Client: The target is chloroplast 50S ribosomal protein L9 from Cryptophyceae, possibly one domain of it.
Target sequence: MAKAKKAGAGAADKVQVILKENVDGVGKANEVIEVNIGYYNNFLRPKALADIISDDEVEQVMVAKRKEELAQKKQEAEDLASAVKNLGDIVLLRKVGKGNQIFGSVTNKQVIEEVTKKSGGKVQLSAKMKWEIPEVSGLGEYTAYVQVHPEVTVGIRLVVKEQ
Starting binder, 84 residues: SNSNSSEESRREELIFIYANLEPAVAGMLIEVKKRKKEKEKEAEKASGEEKEEIEEEIEELEEIIKILRELLRRLRKIIKKLEQ

Structure prediction before any mutation:
Amino acid sequence: MAKAKKAGAGAADKVQVILKENVDGVGKANEVIEVNIGYYNNFLRPKALADIISDDEVEQVMVAKRKEELAQKKQEAEDLASAVKNLGDIVLLRKVGKGNQIFGSVTNKQVIEEVTKKSGGKVQLSAKMKWEIPEVSGLGEYTAYVQVHPEVTVGIRLVVKEQ
Amino acid sequence: SNSNSSEESRREELIFIYANLEPAVAGMLIEVKKRKKEKEKEAEKASGEEKEEIEEEIEELEEIIKILRELLRRLRKIIKKLEQ
Repeated sequence: MAKAKKAGAGAADKVQVILKENVDGVGKANEVIEVNIGYYNNFLRPKALADIISDDEVEQVMVAKRKEELAQKKQEAEDLASAVKNLGDIVLLRKVGKGNQIFGSVTNKQVIEEVTKKSGGKVQLSAKMKWEIPEVSGLGEYTAYVQVHPEVTVGIRLVVKEQ
Repeated sequence: SNSNSSEESRREELIFIYANLEPAVAGMLIEVKKRKKEKEKEAEKASGEEKEEIEEEIEELEEIIKILRELLRRLRKIIKKLEQ
């Protein structure tokens, strides 16, 4: 009379896999996860949802993901800078005193507000970015600069007109 | 100027620096692991004093791998903390 004992699949029986597609409750396509080897063999592998990867392949995947994230952030910043440039002149209306001297200052928050307004809310800049606002004391044309990314800075042409 | 904007800009620069450093460290780790495997194959073919010298080189490579793994782990932790 033979007593069959199943070898227990403990927590130490795990493998690293990369998902080929989104799997509800498990992860997203191209995500690296650690799963029980039984779960891989009985569910993920038969349905072609994942492949086993080595530690070296895991590091290569993580490096590639980091490089892609860096490139994506820069591309988003370049797209934002282009959208700002495509708005053209940002017009600021000010009351004028003697000698074309304006009332009030020009701040990054005011530039942000006008950019948001002109873009219909599609271009949103942040006061927390690095701004270079020229000293504006009269009517005329000025350029402000904002660094939207460590490698991307965009100029914003300001036209200060009488109200 | 606004101190919050300067602090946020510096944080973004640090994230950028560390995120670019991470792939470089990972590349060094991969290369050192490759060299260790090459030395392990040489050790299988060698004997006597030559084998002992190669095994000593393997131990040195293992120490370098340990250092690079720890550095990579710390870089990822720093990036994650800065992104919070």
Consultant: All structures and outcomes here are computed, with each edit's effect inferred from how a structure prediction model rates the interface; nothing is measured.

Client: Round one edits helix 1 of the binder: S to F at position 9, E to M at position 12 and K to R at position 34. What happens?
Consultant: Predicted binding is improved, so all three edits are carried forward. S9 touches only the target's K130, while F9 spreads over M129, K130, Q147 and H149. E12 sits at the edge of the target's P150, and M12 rests firmly against it. Position 34 has no steady contact before or after. The larger, greasier side chains at 9 and 12 probably help, but the round doesn't separate them.

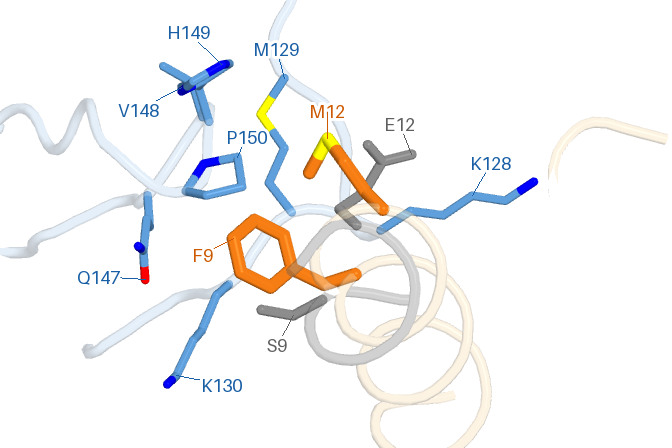
Close-up of S9F and E12M, with the old side chains in gray, the new ones in orange and target residues including M129, K130, H149 and P150 in blue. Only one of the repeated predictions is pictured each time, with dashes for its possible hydrogen bonds; the discussion ignores those that don't recur across predictions.

Client: Next come N to G at position 2, in the loop before helix 1, K to H at position 33 in helix 1, and E to D at position 83 in helix 2. How does that trio do?
Consultant: It ranks far worse, and the incumbent stays. There, K33 forms a salt bridge with the target's D56, E83 forms one with R66, and N2 only brushes N108. With the edits, the model no longer places the binder with confidence, so there are no new contacts to read. The drop can't be pinned on any one of the three.

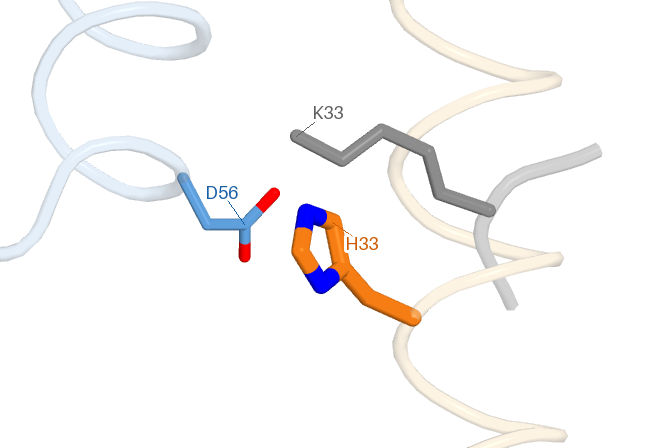
Close-up of K33H beside the target's D56.

Client: Now E to D at position 8, M to L at position 12 and A to L at position 26, all in helix 1. Better or worse?
Consultant: The predicted effect is negative, and none of these edits is kept. D8 swaps E8's looser contact with the target's K128 for a salt bridge, and L12 still rests on P150. L26 reaches E59, Q60 and V63, where A26 only grazed V63. Meanwhile the binder's P23 loses R66 and K67, and F16 loses L70. The contacts gained and lost don't clearly explain the result, and the edits remain entangled.

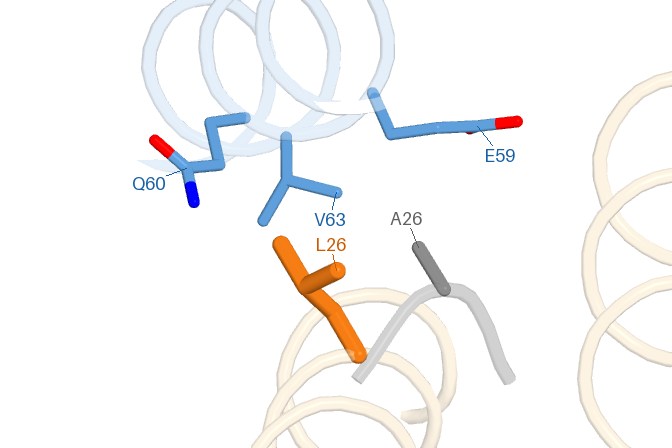
Close-up of A26L with the target's E59, Q60 and V63.

Client: A single edit, then: P to I at position 23, in helix 1. What does it do?
Consultant: Predicted affinity rises, and I23 joins the incumbent. Both side chains lie against the target's R66 and K67, so the contacts at this position explain little. Isoleucine's greasy bulk may simply cover the carbon chains of those residues better. Elsewhere, the binder's K37 gains a salt bridge with D56, while F16 lets go of L70.

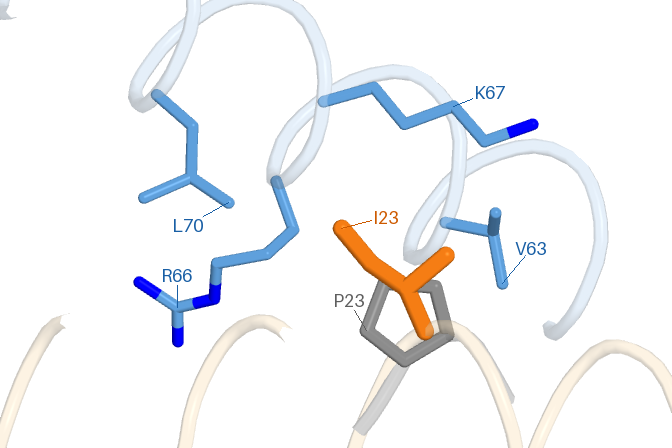
Close-up of P23I with the target's V63, R66, K67 and L70.

Client: One helix turn or less away, E to T at position 22. What follows?
Consultant: This edit is predicted to destabilize the complex, so E22 remains. E22 lies against the target's R66 and forms a salt bridge with it; T22 has no steady contact. Losing a negative charge opposite R66 is the likely reason, and here the edit stands alone. Other contacts move too: the binder's K33 picks up E59, while R76 and E83 lose their salt bridges with E59 and R66.

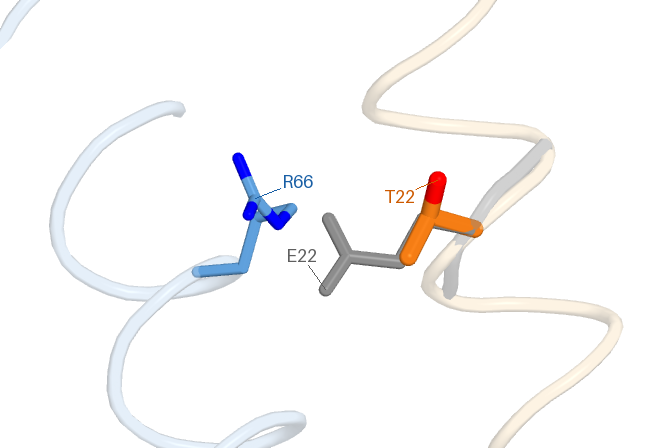
Close-up of E22T beside the target's R66.

Client: At the start of helix 1, S to V at position 5?
Consultant: Predicted binding is essentially unchanged, and the incumbent keeps S5. The serine side chain hydrogen-bonds to the backbone of the target's A127 and touches K128. Valine gives up that bond but nestles against both residues. One kind of contact may offset the other.

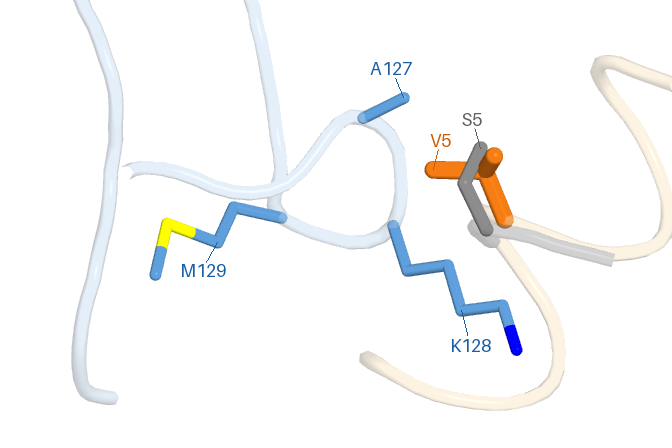
Close-up of S5V with the target's A127, K128 and M129.

Client: Three edits in the middle of helix 1: A to I at position 19, E to A at position 22 and I to S at position 23. How do they fare together?
Consultant: Much worse: a confident placement is lost, and the incumbent stands. In it, A19 touches the target's R66 and L70, E22 pairs with R66, and I23 covers R66 and K67. The edits remove a charge at 22 and greasy surface at 23, both plausible causes, but the round can't divide the blame among the three.

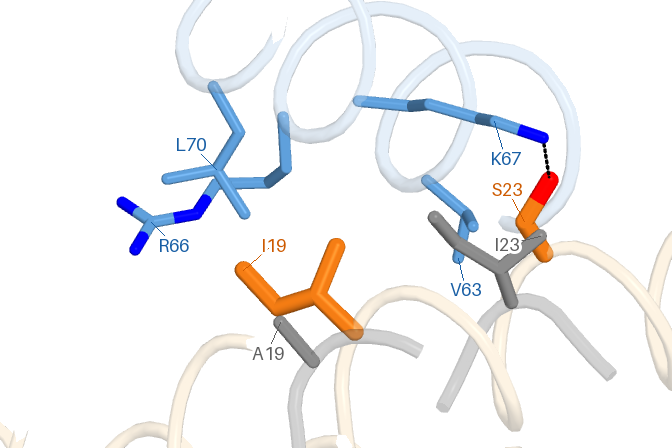
Close-up of A19I and I23S with the target's V63, R66, K67 and L70.

Client: F to L at position 9, together with I to D at position 23?
Consultant: The predicted effect is strongly negative, again with no reliable placement, and neither edit is adopted. F9 had covered the target's M129, K130, Q147 and H149, and I23 had covered R66 and K67. Aspartate swaps a greasy side chain for a small charged one, which may hurt, but this pair alone doesn't show which edit matters more.

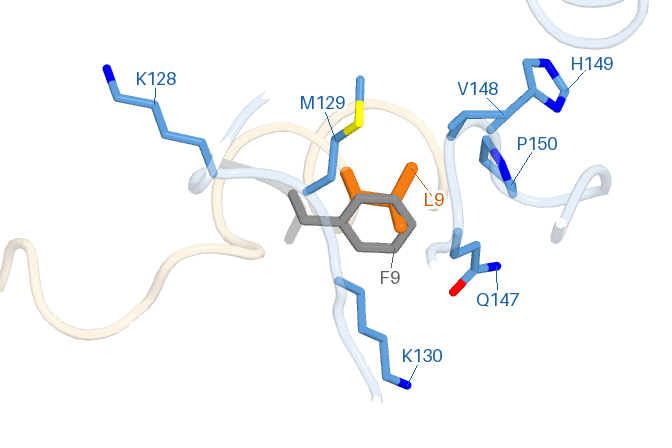
Close-up of F9L with target residues including K128, M129, K130, Q147 and H149.

Client: In helix 2, E to N at position 83?
Consultant: It ranks about level with the incumbent, which keeps E83. Asparagine is uncharged, so the salt bridge with the target's R66 disappears. The binder also shifts: S6 now hydrogen-bonds through its side chain to the backbone of K128, while S5 leaves that residue. E22 still pairs with R66, which may be why the loss costs so little.

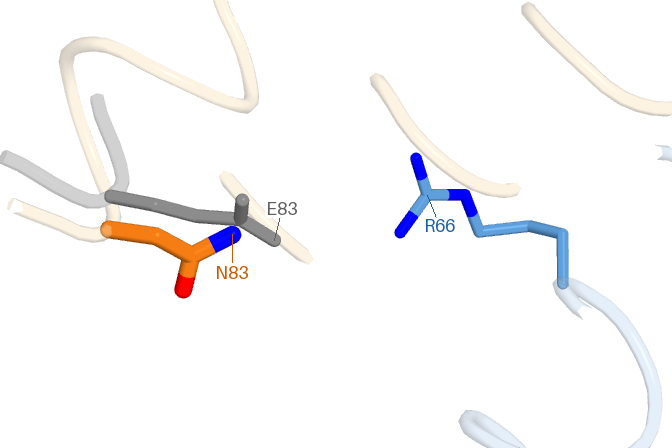
Close-up of E83N beside the target's R66.

Client: F to L at position 9 again, this time by itself?
Consultant: Predicted binding is reduced, so F9 stays. L9 touches K128 and M129 but gives up the target's K130, Q147 and H149. Leucine is smaller and lacks the aromatic ring, which probably explains the narrower coverage. The binder's E8 and M12 also lose their contacts with K128 and P150.

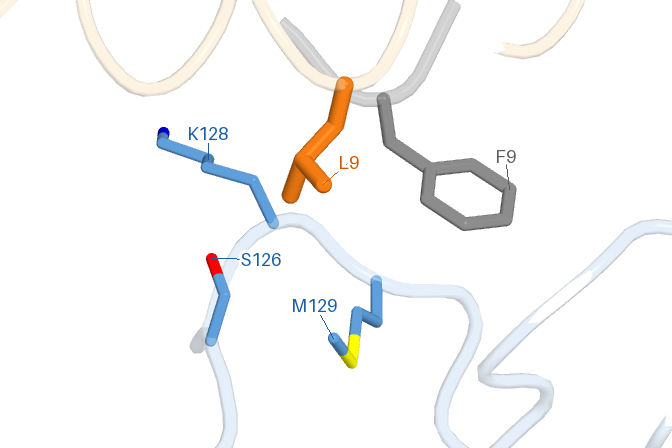
Close-up of F9L with the target's S126, K128 and M129, the old binder laid onto the new pose.

Client: And the same F to L at position 9, with E to A at position 8?
Consultant: This pair ranks worse too, and the incumbent is untouched. A8 has no steady contact where E8 met the target's K128, and L9 is left with M129 alone. M12 again leaves P150. The smaller side chain at 9 is already unfavorable by itself, so any separate cost of E8A is unclear.

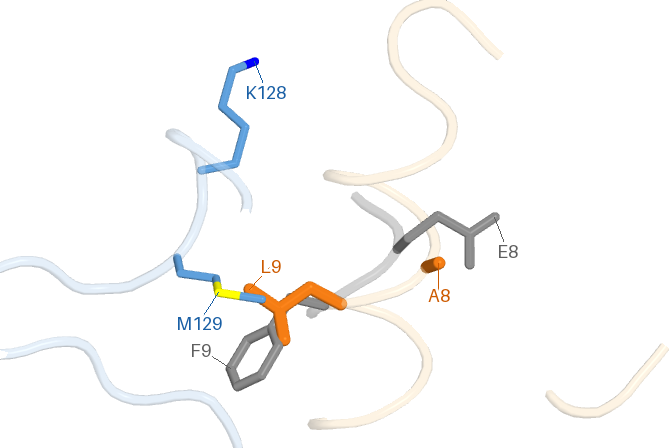
Close-up of F9L and E8A with the target's K128 and M129, the old binder laid onto the new pose.

Client: Still in helix 1, F to L at position 16 and K to L at position 33. What is the verdict?
Consultant: The pair is predicted to stabilize the complex, and both edits go into the incumbent. F16 touches the target's H149, P150 and E151; L16 drops H149 but gains L70. L33 gives up the salt bridge with D56 and lies against D55 and D56 instead. F9 and E13 now also reach P150, and R34 meets D56. Leucine may suit the greasy L70 and P150, though the credit can't be split between the edits.

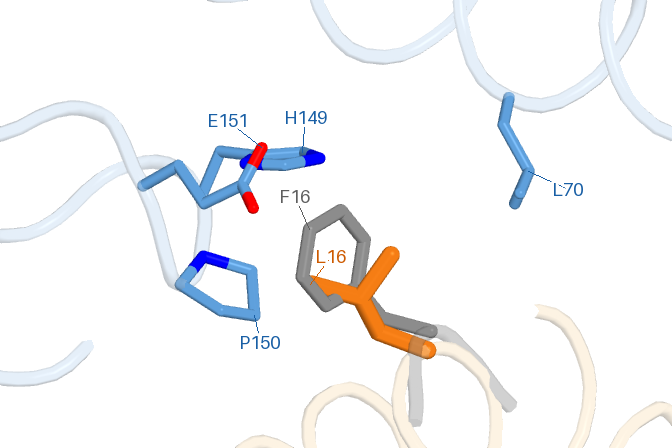
Close-up of F16L with the target's L70, H149, P150 and E151.

Client: Back in the leading loop, N to S at position 2?
Consultant: No real change is predicted, and N2 is retained. It has no steady contact with the target, and S2 only skims W131. Swapping one small polar residue for another out here probably matters little. One minor blemish appears elsewhere, as the binder's E83 comes near the target's E69, which carries the same charge.

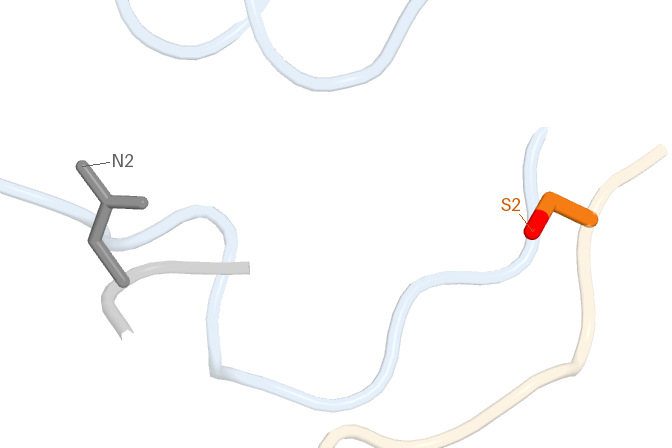
Close-up of N2S, the old binder laid onto the new pose, with no target residue near enough to be drawn.

Client: S to M at position 5 in helix 1, with R to K at position 69 and R to M at position 76 in helix 2?
Consultant: Predicted affinity falls, and the incumbent holds. M5 moves from the target's K128 to K130. K69 keeps its positive charge but loses the salt bridge R69 made with D55, and M76 loses both the salt bridge with E59 and the contact with M62. Losing two charge pairs may be the cause, though the edits aren't separated.

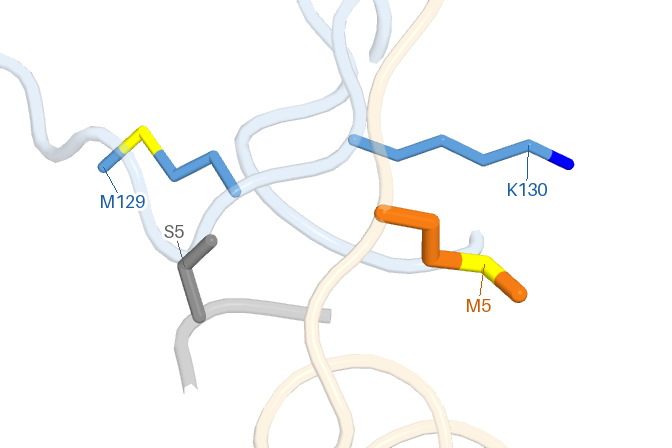
Close-up of S5M with the target's M129 and K130, the old binder laid onto the new pose.

Client: Finally, L to K at position 29, I to R at position 30 and L to H at position 33, all in helix 1?
Consultant: The three together rank worse, and none is kept. K29 does gain salt bridges with the target's D56 and E59, but R30 hardly reaches Q60, where I30 had covered E59 and Q60, and H33 loses D55 and D56. K37 also drops its salt bridge with D56. The lost greasy contacts may outweigh the new charge pairs, but no single edit can be blamed.

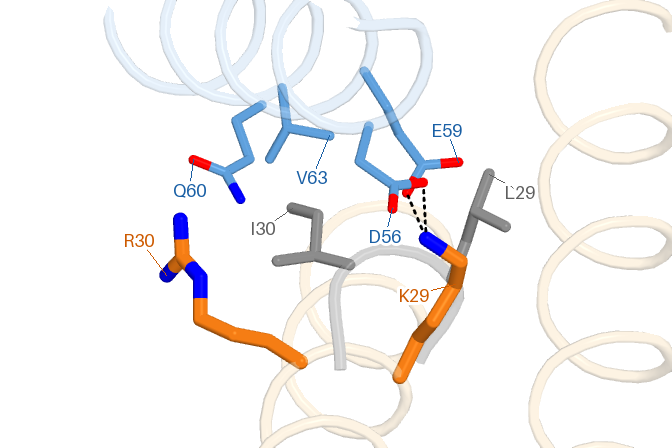
Close-up of I30R and L29K with the target's D56, E59, Q60 and V63.

Client: Which design is best overall?
Consultant: The incumbent from the round with F16L and K33L, which also carries S9F, E12M, K34R and P23I. It ranks far better than the starting binder, with a confidently predicted interface.
Final sequence: SNSNSSEEFRRMELILIYANLEIAVAGMLIEVLRRKKEKEKEAEKASGEEKEEIEEEIEELEEIIKILRELLRRLRKIIKKLEQ

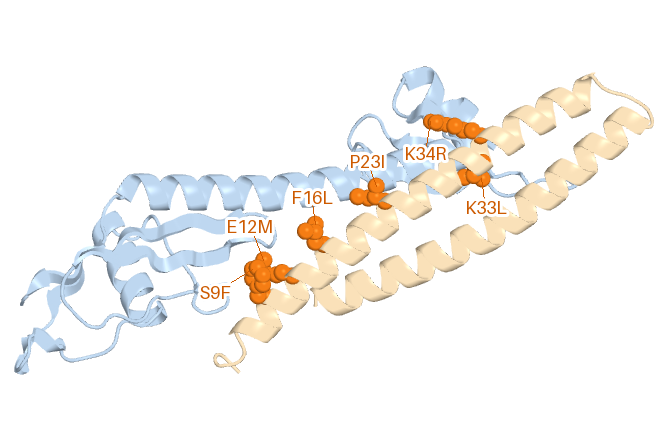
The whole final complex, target pale blue and binder pale orange, with the side chains that differ from the start as orange spheres.

Client: So what does this target want from a binder?
Consultant: The predictions favor a mostly greasy face on helix 1, framed by charge pairs. Position 9 wants a large aromatic: phenylalanine covers M129 through P150, and leucine alone is worse there. Position 23 favors isoleucine over proline; serine and aspartate appear only in failing combinations. Position 22 needs its glutamate opposite R66, since threonine alone is worse.

Other lessons are less certain because edits came together. Methionine at 12 and leucine at 16 and 33 sit in favored designs, near P150, L70 and the D55/D56 pair. Leucine at 29 and isoleucine at 30 look worth keeping along E59 and Q60. In helix 2, arginines at 69 and 76 pair with D55 and E59, and are best left alone until tested singly.

Positions 2 and 5 tolerate the single swaps tried, and 83 tolerates asparagine despite its lost salt bridge. What to avoid is shrinking position 9, removing the charge at 22, or trading the greasy stretch at 29, 30 and 33 for polar side chains all at once. A new salt bridge does not guarantee a better predicted binder.